# A minibinder against a Melainabacteria nucleotidyltransferase domain

The target was a polymerase beta nucleotidyltransferase domain-containing protein from Candidatus Melainabacteria bacterium GWF2_37_15, possibly just one domain of it.

Target sequence: MTAKAEKIAEELRNSLKEREDFEGLYLYGSQAKGTQHEDSDIDIAGVFIQDVSYDREITLKVYDIDLKHDIVIDFQRVTKEQLIQNPVYFNEIKKGKYYGR

Its site combined a helix (Arg56, Thr59, Leu60, Tyr63, Asp64, Asp66, Leu67), flanking loops (Ser53 through Asp55, Asp70 through Val72) and a strand (Asp74 through Arg77). A 94-residue minibinder faced it with two helices.

Starting binder: NLAKLRRLLKRAIHQILRAIRKALEIIAEEEEEEEEEFEETATFEDGDQSTTASVRKDDDNDIDISLSYRDDDGDVTVEITEDDAIDIRSFLEN

Backbone model:
Amino acid sequence: MTAKAEKIAEELRNSLKEREDFEGLYLYGSQAKGTQHEDSDIDIAGVFIQDVSYDREITLKVYDIDLKHDIVIDFQRVTKEQLIQNPVYFNEIKKGKYYGR
Amino acid sequence: NLAKLRRLLKRAIHQILRAIRKALEIIAEEEEEEEEEFEETATFEDGDQSTTASVRKDDDNDIDISLSYRDDDGDVTVEITEDDAIDIRSFLEN
């Protein structure tokens, strides 16, 4: 897991931590496995206590960070309930590094 | 397949939003007689599917944004606004 990806994950967590519905995020995928290429996306899953589908504030915070670092964040929003109810589907996310609120 | 389409759209939308920011910075830095045109176009391909992101700023500081999708059956191009691009990205993050 690269220092750049961990820094980006920490910045995004810090950007979202003021939201009462935000629990934390996982940095997963190639960055977590150490199989990334220079042009690889950074896979991040944000964990929320409720459904935050289409919330533009979250999108804008992710957008500001990926532009600042000139990288592509492949961001996915999940709820705590989805992680519990769909363990196989979210298995790769749960293997990632967790950055709590 | 939907996974490829979703990834290709995410990359195109990212490029659109990046190019809009550049265009807006150019507009903010223009002071008088220096009216510059700006254009960025990028295509993202995966097998038989592709998306194309295009952002253009003309001399009058109008910003035109288009998003295209192409596969073996054909292609479609739509003109969108910055708000549309943000909404599409928000949708793709689910």

All structures and effects on binding were computed, not measured. Each round modified the running best, and its replacements were carried forward only where stated.

## The binder's framework and contact helices

Round 1 changed Ile20 to Phe and Ile63 to Leu, and the variant was predicted to outperform the starting binder. Neither position, in helix 1 and strand 3 respectively, touched the target steadily before or after, so the contacts did not explain the gain. Both replacements were kept.

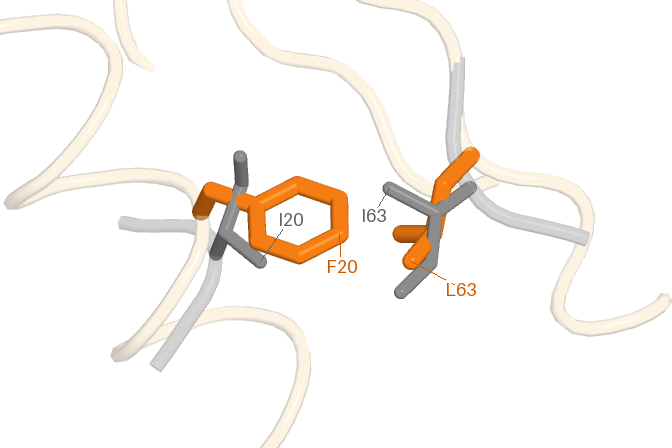
Ile20 to Phe and Ile63 to Leu, with old side chains gray, new ones orange and no target residue (otherwise blue) near enough to draw. Throughout, dashed lines are the polar contacts of just the one model drawn; the description keeps to bonds found in a majority of the models.

Round 2 changed Arg89 to Trp, Ser90 to Asn and Phe91 to Ala in helix 2, which sharply lowered predicted affinity. Asn90 gained hydrogen bonds, but Trp89 gave up a salt bridge to target Asp66, and the small Ala91 only grazed target Tyr54. Those losses may have outweighed the gains.

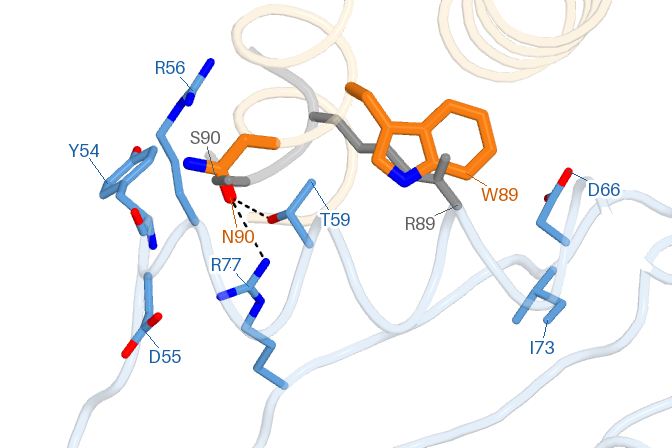
Ser90 to Asn and Arg89 to Trp beside target Tyr54, Thr59, Asp66 and Arg77.

In round 3, with Lys10 to Arg and Leu24 to Lys in helix 1, computed affinity declined relative to the running best. Arg10 kept the salt bridge to target Asp74 and also reached Asp41, while position 24 stayed out of contact. These contacts offered no clear explanation.

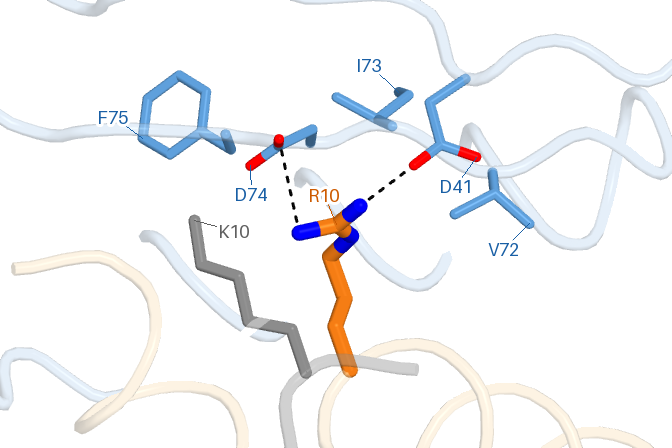
Lys10 to Arg near target Asp41 and Asp74.

Round 4's variant, Glu25 to Gln, Arg89 to Asn and Ser90 to Asn, gained predicted affinity and became the running best. Gln25 brushed target Leu67, and Asn89 traded the salt bridge with target Asp66 for a hydrogen bond and packing with Tyr63. Asn90 kept serine's hydrogen bond to target Thr59 and added Arg77 and the Ser53 and Asp55 backbone. Amides both donate and accept hydrogen bonds, which may suit this polar patch, although Asn90 had not rescued round 2.

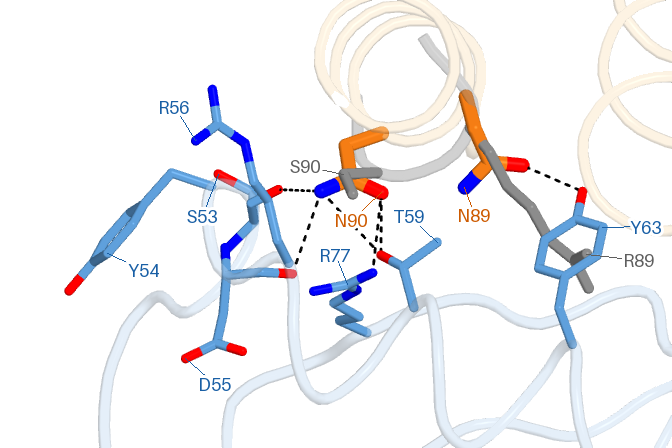
Ser90 to Asn and Arg89 to Asn among target Ser53, Asp55, Thr59, Tyr63 and Arg77.

## Along the target helix

Once round 5 introduced Arg18 to Tyr, Asp83 to Pro and Asn90 to His, the modelled interaction weakened greatly, and the binder could not be placed reliably. Arg18 had paired with target Asp66 and Asp70, and Asp83 with target Arg56. Removing these charges, putting proline in a helix or disturbing Asn90's hydrogen bonds could each have contributed.

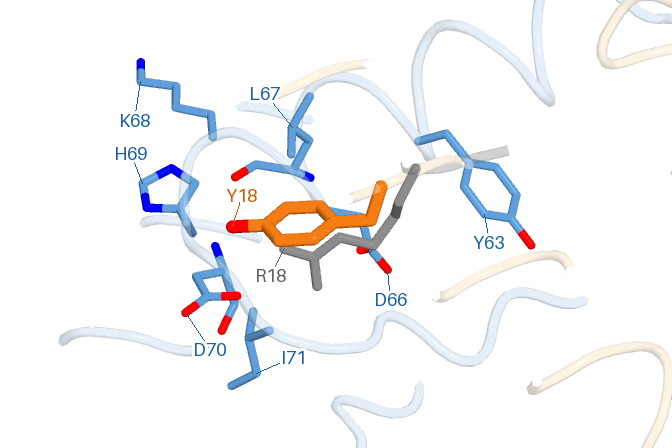
Arg18 to Tyr, overlaid on the earlier pose, near target Asp66, Leu67 and Asp70.

For round 6's Arg21 to Thr, Lys22 to Arg and Ile86 to Leu, predicted affinity fell steeply, leaving the binding geometry uncertain. The original residues had lain against the target's Leu60 and Leu67 region. Threonine probably could not replace Arg21's salt bridge to target Asp64, though its effect was not isolated.

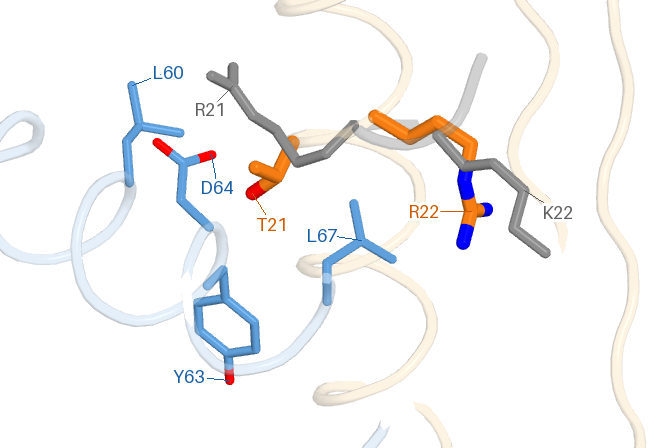
Arg21 to Thr and Lys22 to Arg beside target Leu60, Asp64 and Leu67.

With Gln25 to Gly and Glu82 to Asp in round 7, the running best remained by far the better predicted binder. Faint contacts with target Leu67 and Leu60 vanished, as did binder Ile86's packing against that same Leu60. Both new residues favor helices less, which may have mattered more than the faint contacts.

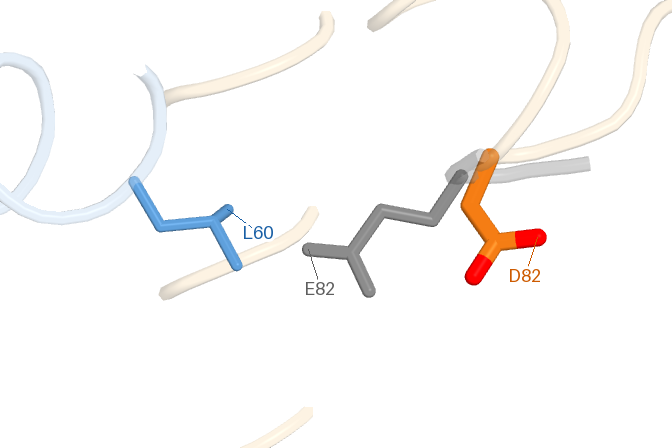
Glu82 to Asp near target Leu60.

## The edges of the site

Round 8 changed Lys10 to Arg, Leu24 to Lys and Asn94 to Ser, which raised predicted affinity, and all three were kept. Position 10 still only skimmed target Asp74, position 24 made no steady contact, and the terminal residue 94 moved its light touch from target Gln76 and Arg77 to Tyr54. The contacts explained little. The first two replacements had fared worse in round 3, but on a different background, so Ser94 could not take sole credit.

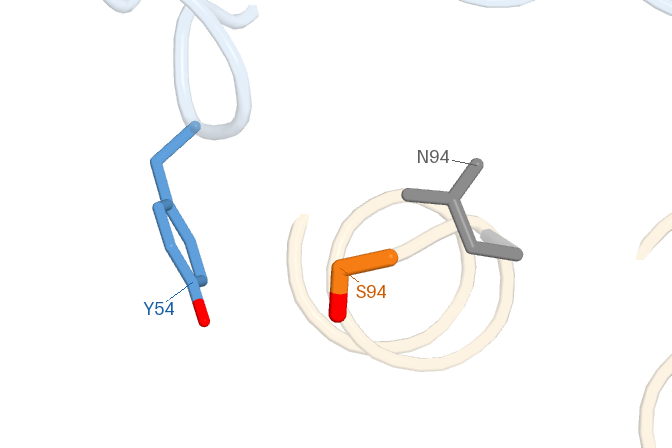
Asn94 to Ser near target Tyr54, with the old binder overlaid on the new pose.

## Around target Tyr63 and Arg56

In round 9, with Leu17 to Glu and Lys22 to Arg, computed affinity declined drastically, and no dependable pose emerged. Leu17 had rested on target Tyr63, and Lys22 on target Leu67. Pressing a carboxylate against the aromatic ring was a plausible cost, though Arg22 had also featured in round 6's loss.

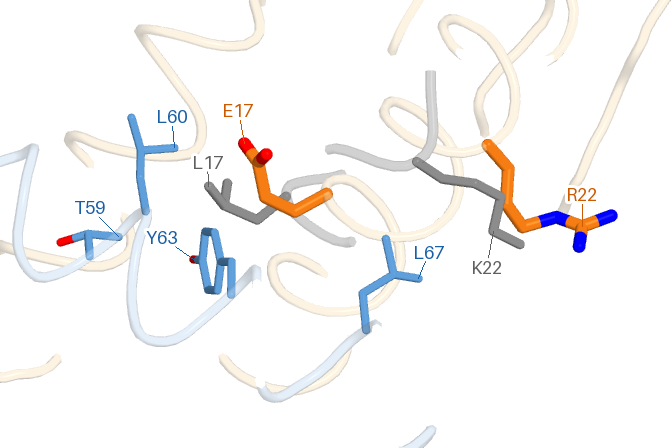
Leu17 to Glu and Lys22 to Arg beside target Tyr63 and Leu67.

Round 10's variant, His14 to Tyr and Asp83 to Glu, roughly kept its predicted affinity and was not adopted. Like histidine, Tyr14 lay against target Tyr63 and Val72 and hydrogen-bonded to Asp66. Glu83 preserved the salt bridge to target Arg56. Both replacements apparently conserved the chemistry that mattered.

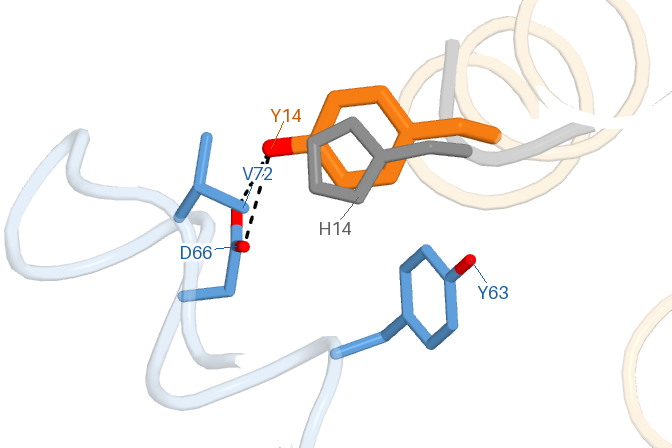
His14 to Tyr among target Tyr63, Asp66 and Val72.

Once round 11 introduced Leu17 to Phe, Arg18 to Lys and Gln25 to Leu, the modelled interaction weakened greatly and the binder shifted. Phe17 still met target Tyr63, while Leu25 had no steady partner. Lys18 retained target Leu67 and Asp70 but lost Tyr63 and Asp66, suggesting that arginine's broad guanidinium spanned the aspartates better. The bulkier Phe17 may also have driven the shift.

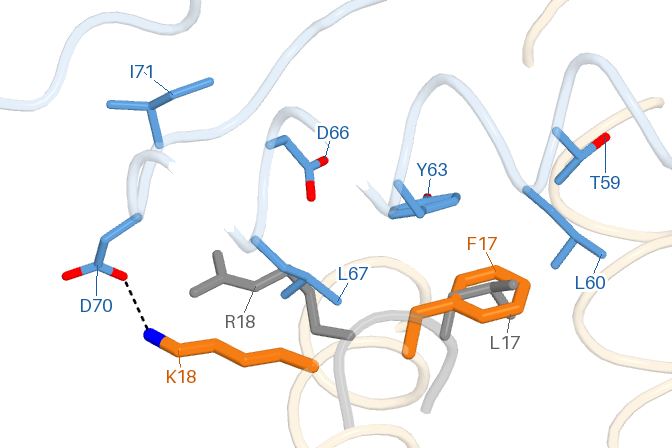
Arg18 to Lys and Leu17 to Phe near target Tyr63, Asp66 and Asp70.

For round 12's His14 to Phe and Asp87 to Met, predicted affinity fell far below the running best, with no trustworthy placement. Phenylalanine cannot supply histidine's hydrogen bond to target Asp66, nor methionine Asp87's salt bridge to target Arg56. Either loss could have been responsible.

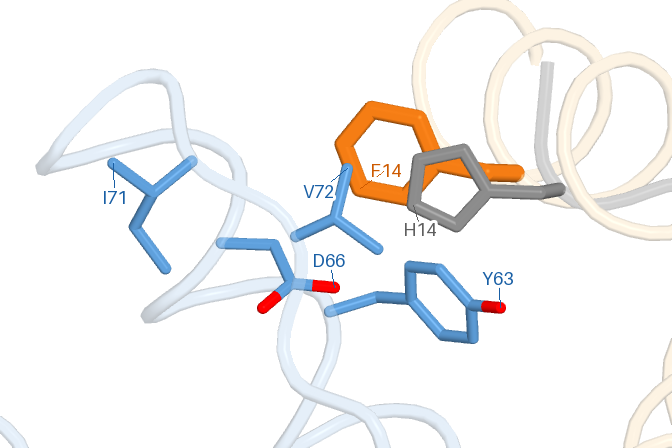
His14 to Phe beside target Tyr63, Asp66 and Val72.

## Where the target helix meets its loops

With Gln25 to Asn and Asn90 to Leu in round 13, the running best was predicted to bind much better than the variant, whose pose was unresolved. Gln25 had been marginal at the interface, whereas Asn90 had hydrogen-bonded to target Thr59, Arg77 and the Asp55 backbone. Leucine is similar in size but nonpolar, and probably left those partners unsatisfied.

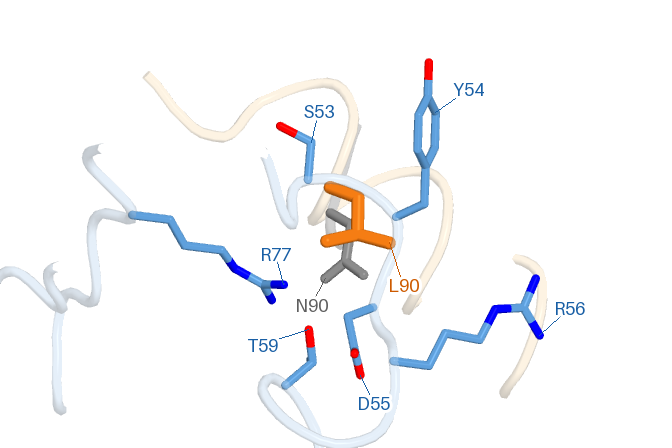
Asn90 to Leu among target Tyr54, Asp55, Thr59 and Arg77.

Round 14 changed His14 to Arg, Phe44 to Pro and Glu93 to Ile, which severely lowered predicted affinity and gave no reliable complex. The binder lost its ring at position 14 and the acid that had paired with target Arg77. Phe44 had no steady target contact, but proline in strand 1 may have disturbed the fold.

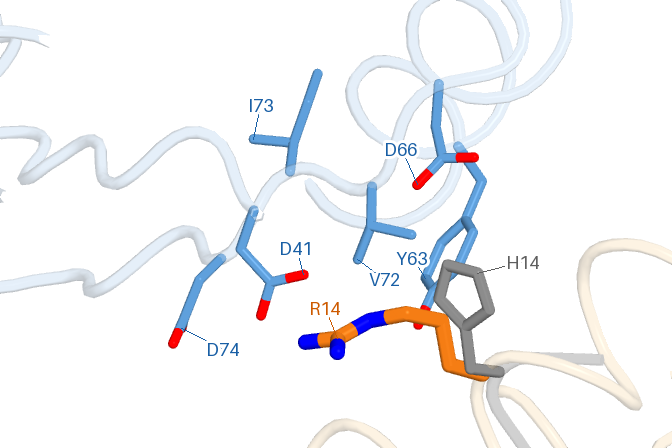
His14 to Arg near target Tyr63, Asp66, Val72 and Asp74.

In round 15, with Arg18 to Gln, Asp83 to Trp and Asp87 to Pro, computed affinity declined steeply, and the model could not settle on a pose. Neutral residues replaced the salt-bridge partners of target Asp66, Asp70 and Arg56, probably loosening both binder helices. Proline may also have distorted helix 2.

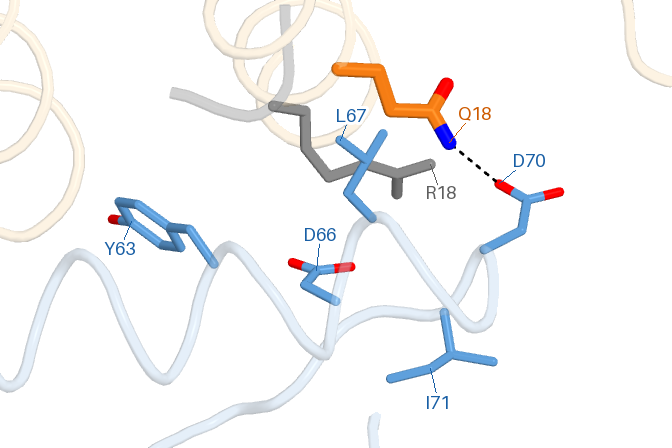
Arg18 to Gln beside target Asp66, Leu67 and Asp70.

Round 16's variant, His14 to Lys and Phe20 to Ile, lost much of its predicted affinity. Lys14 still lay against target Tyr63 and Val72, but hydrogen-bonded to the Ile73 backbone instead of Asp66. Phe20 had by then come to rest on target Leu60, a contact that isoleucine did not keep. Either change may have hurt.

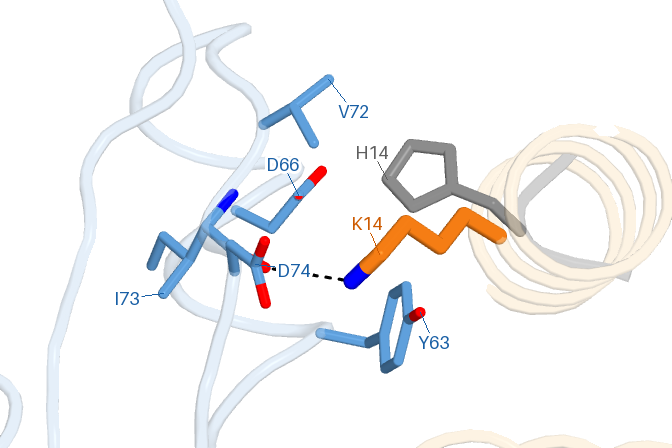
His14 to Lys among target Tyr63, Asp66, Val72 and Ile73.

Once round 17 introduced His14 to Glu, Arg18 to Pro and Asp83 to Glu, the modelled interaction weakened sharply, without a credible pose. Glu83 had been tolerated in round 10, so the likelier causes were Glu14 repelling target Asp66 and Pro18 removing salt bridges while straining helix 1.

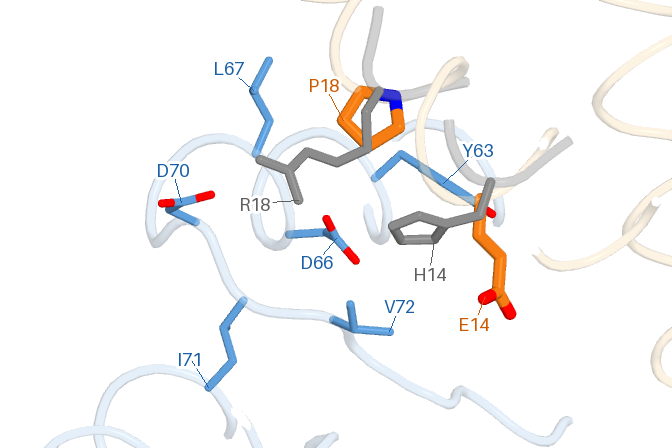
Arg18 to Pro and His14 to Glu, overlaid on the earlier pose, near target Tyr63, Asp66 and Asp70.

## The whole interface

The best design came from round 8 and carried Phe20 and Leu63 from round 1, Gln25, Asn89 and Asn90 from round 4, and its own Arg10, Lys24 and Ser94. It was predicted to bind far better than the start, with a confidently modelled interface.

Final binder: NLAKLRRLLRRAIHQILRAFRKAKQIIAEEEEEEEEEFEETATFEDGDQSTTASVRKDDDNDLDISLSYRDDDGDVTVEITEDDAIDINNFLES

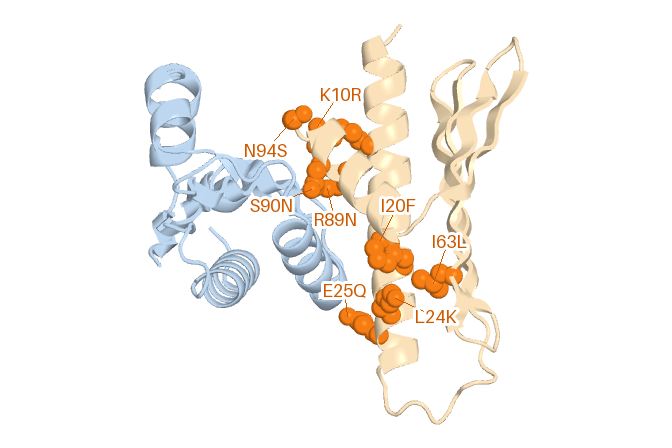
The final complex, with the target pale blue, the binder pale orange and side chains that differ from the start as orange spheres.

Because replacements always came in groups, preferences at single positions remained inferences. On binder helix 1, the predictions favored a hydrogen-bonding ring at 14 (His or Tyr) for target Tyr63, Asp66 and Val72. They also favored hydrophobic Leu17 and Phe20 against target Tyr63 and Leu60, and arginines at 18 and 21 for target Asp66, Asp70 and Asp64.

On binder helix 2, they favored acids at 83 and 87 for target Arg56, Ile86 against the target helix, and Glu93 for target Arg77. Asparagines at 89 and 90 suited target Tyr63 and the polar patch around Thr59. They disfavored variants that removed these charge pairs, replaced the hydrogen-bonding residues at 14 or 90 with nonpolar ones, or put proline or glycine into the binder's helices.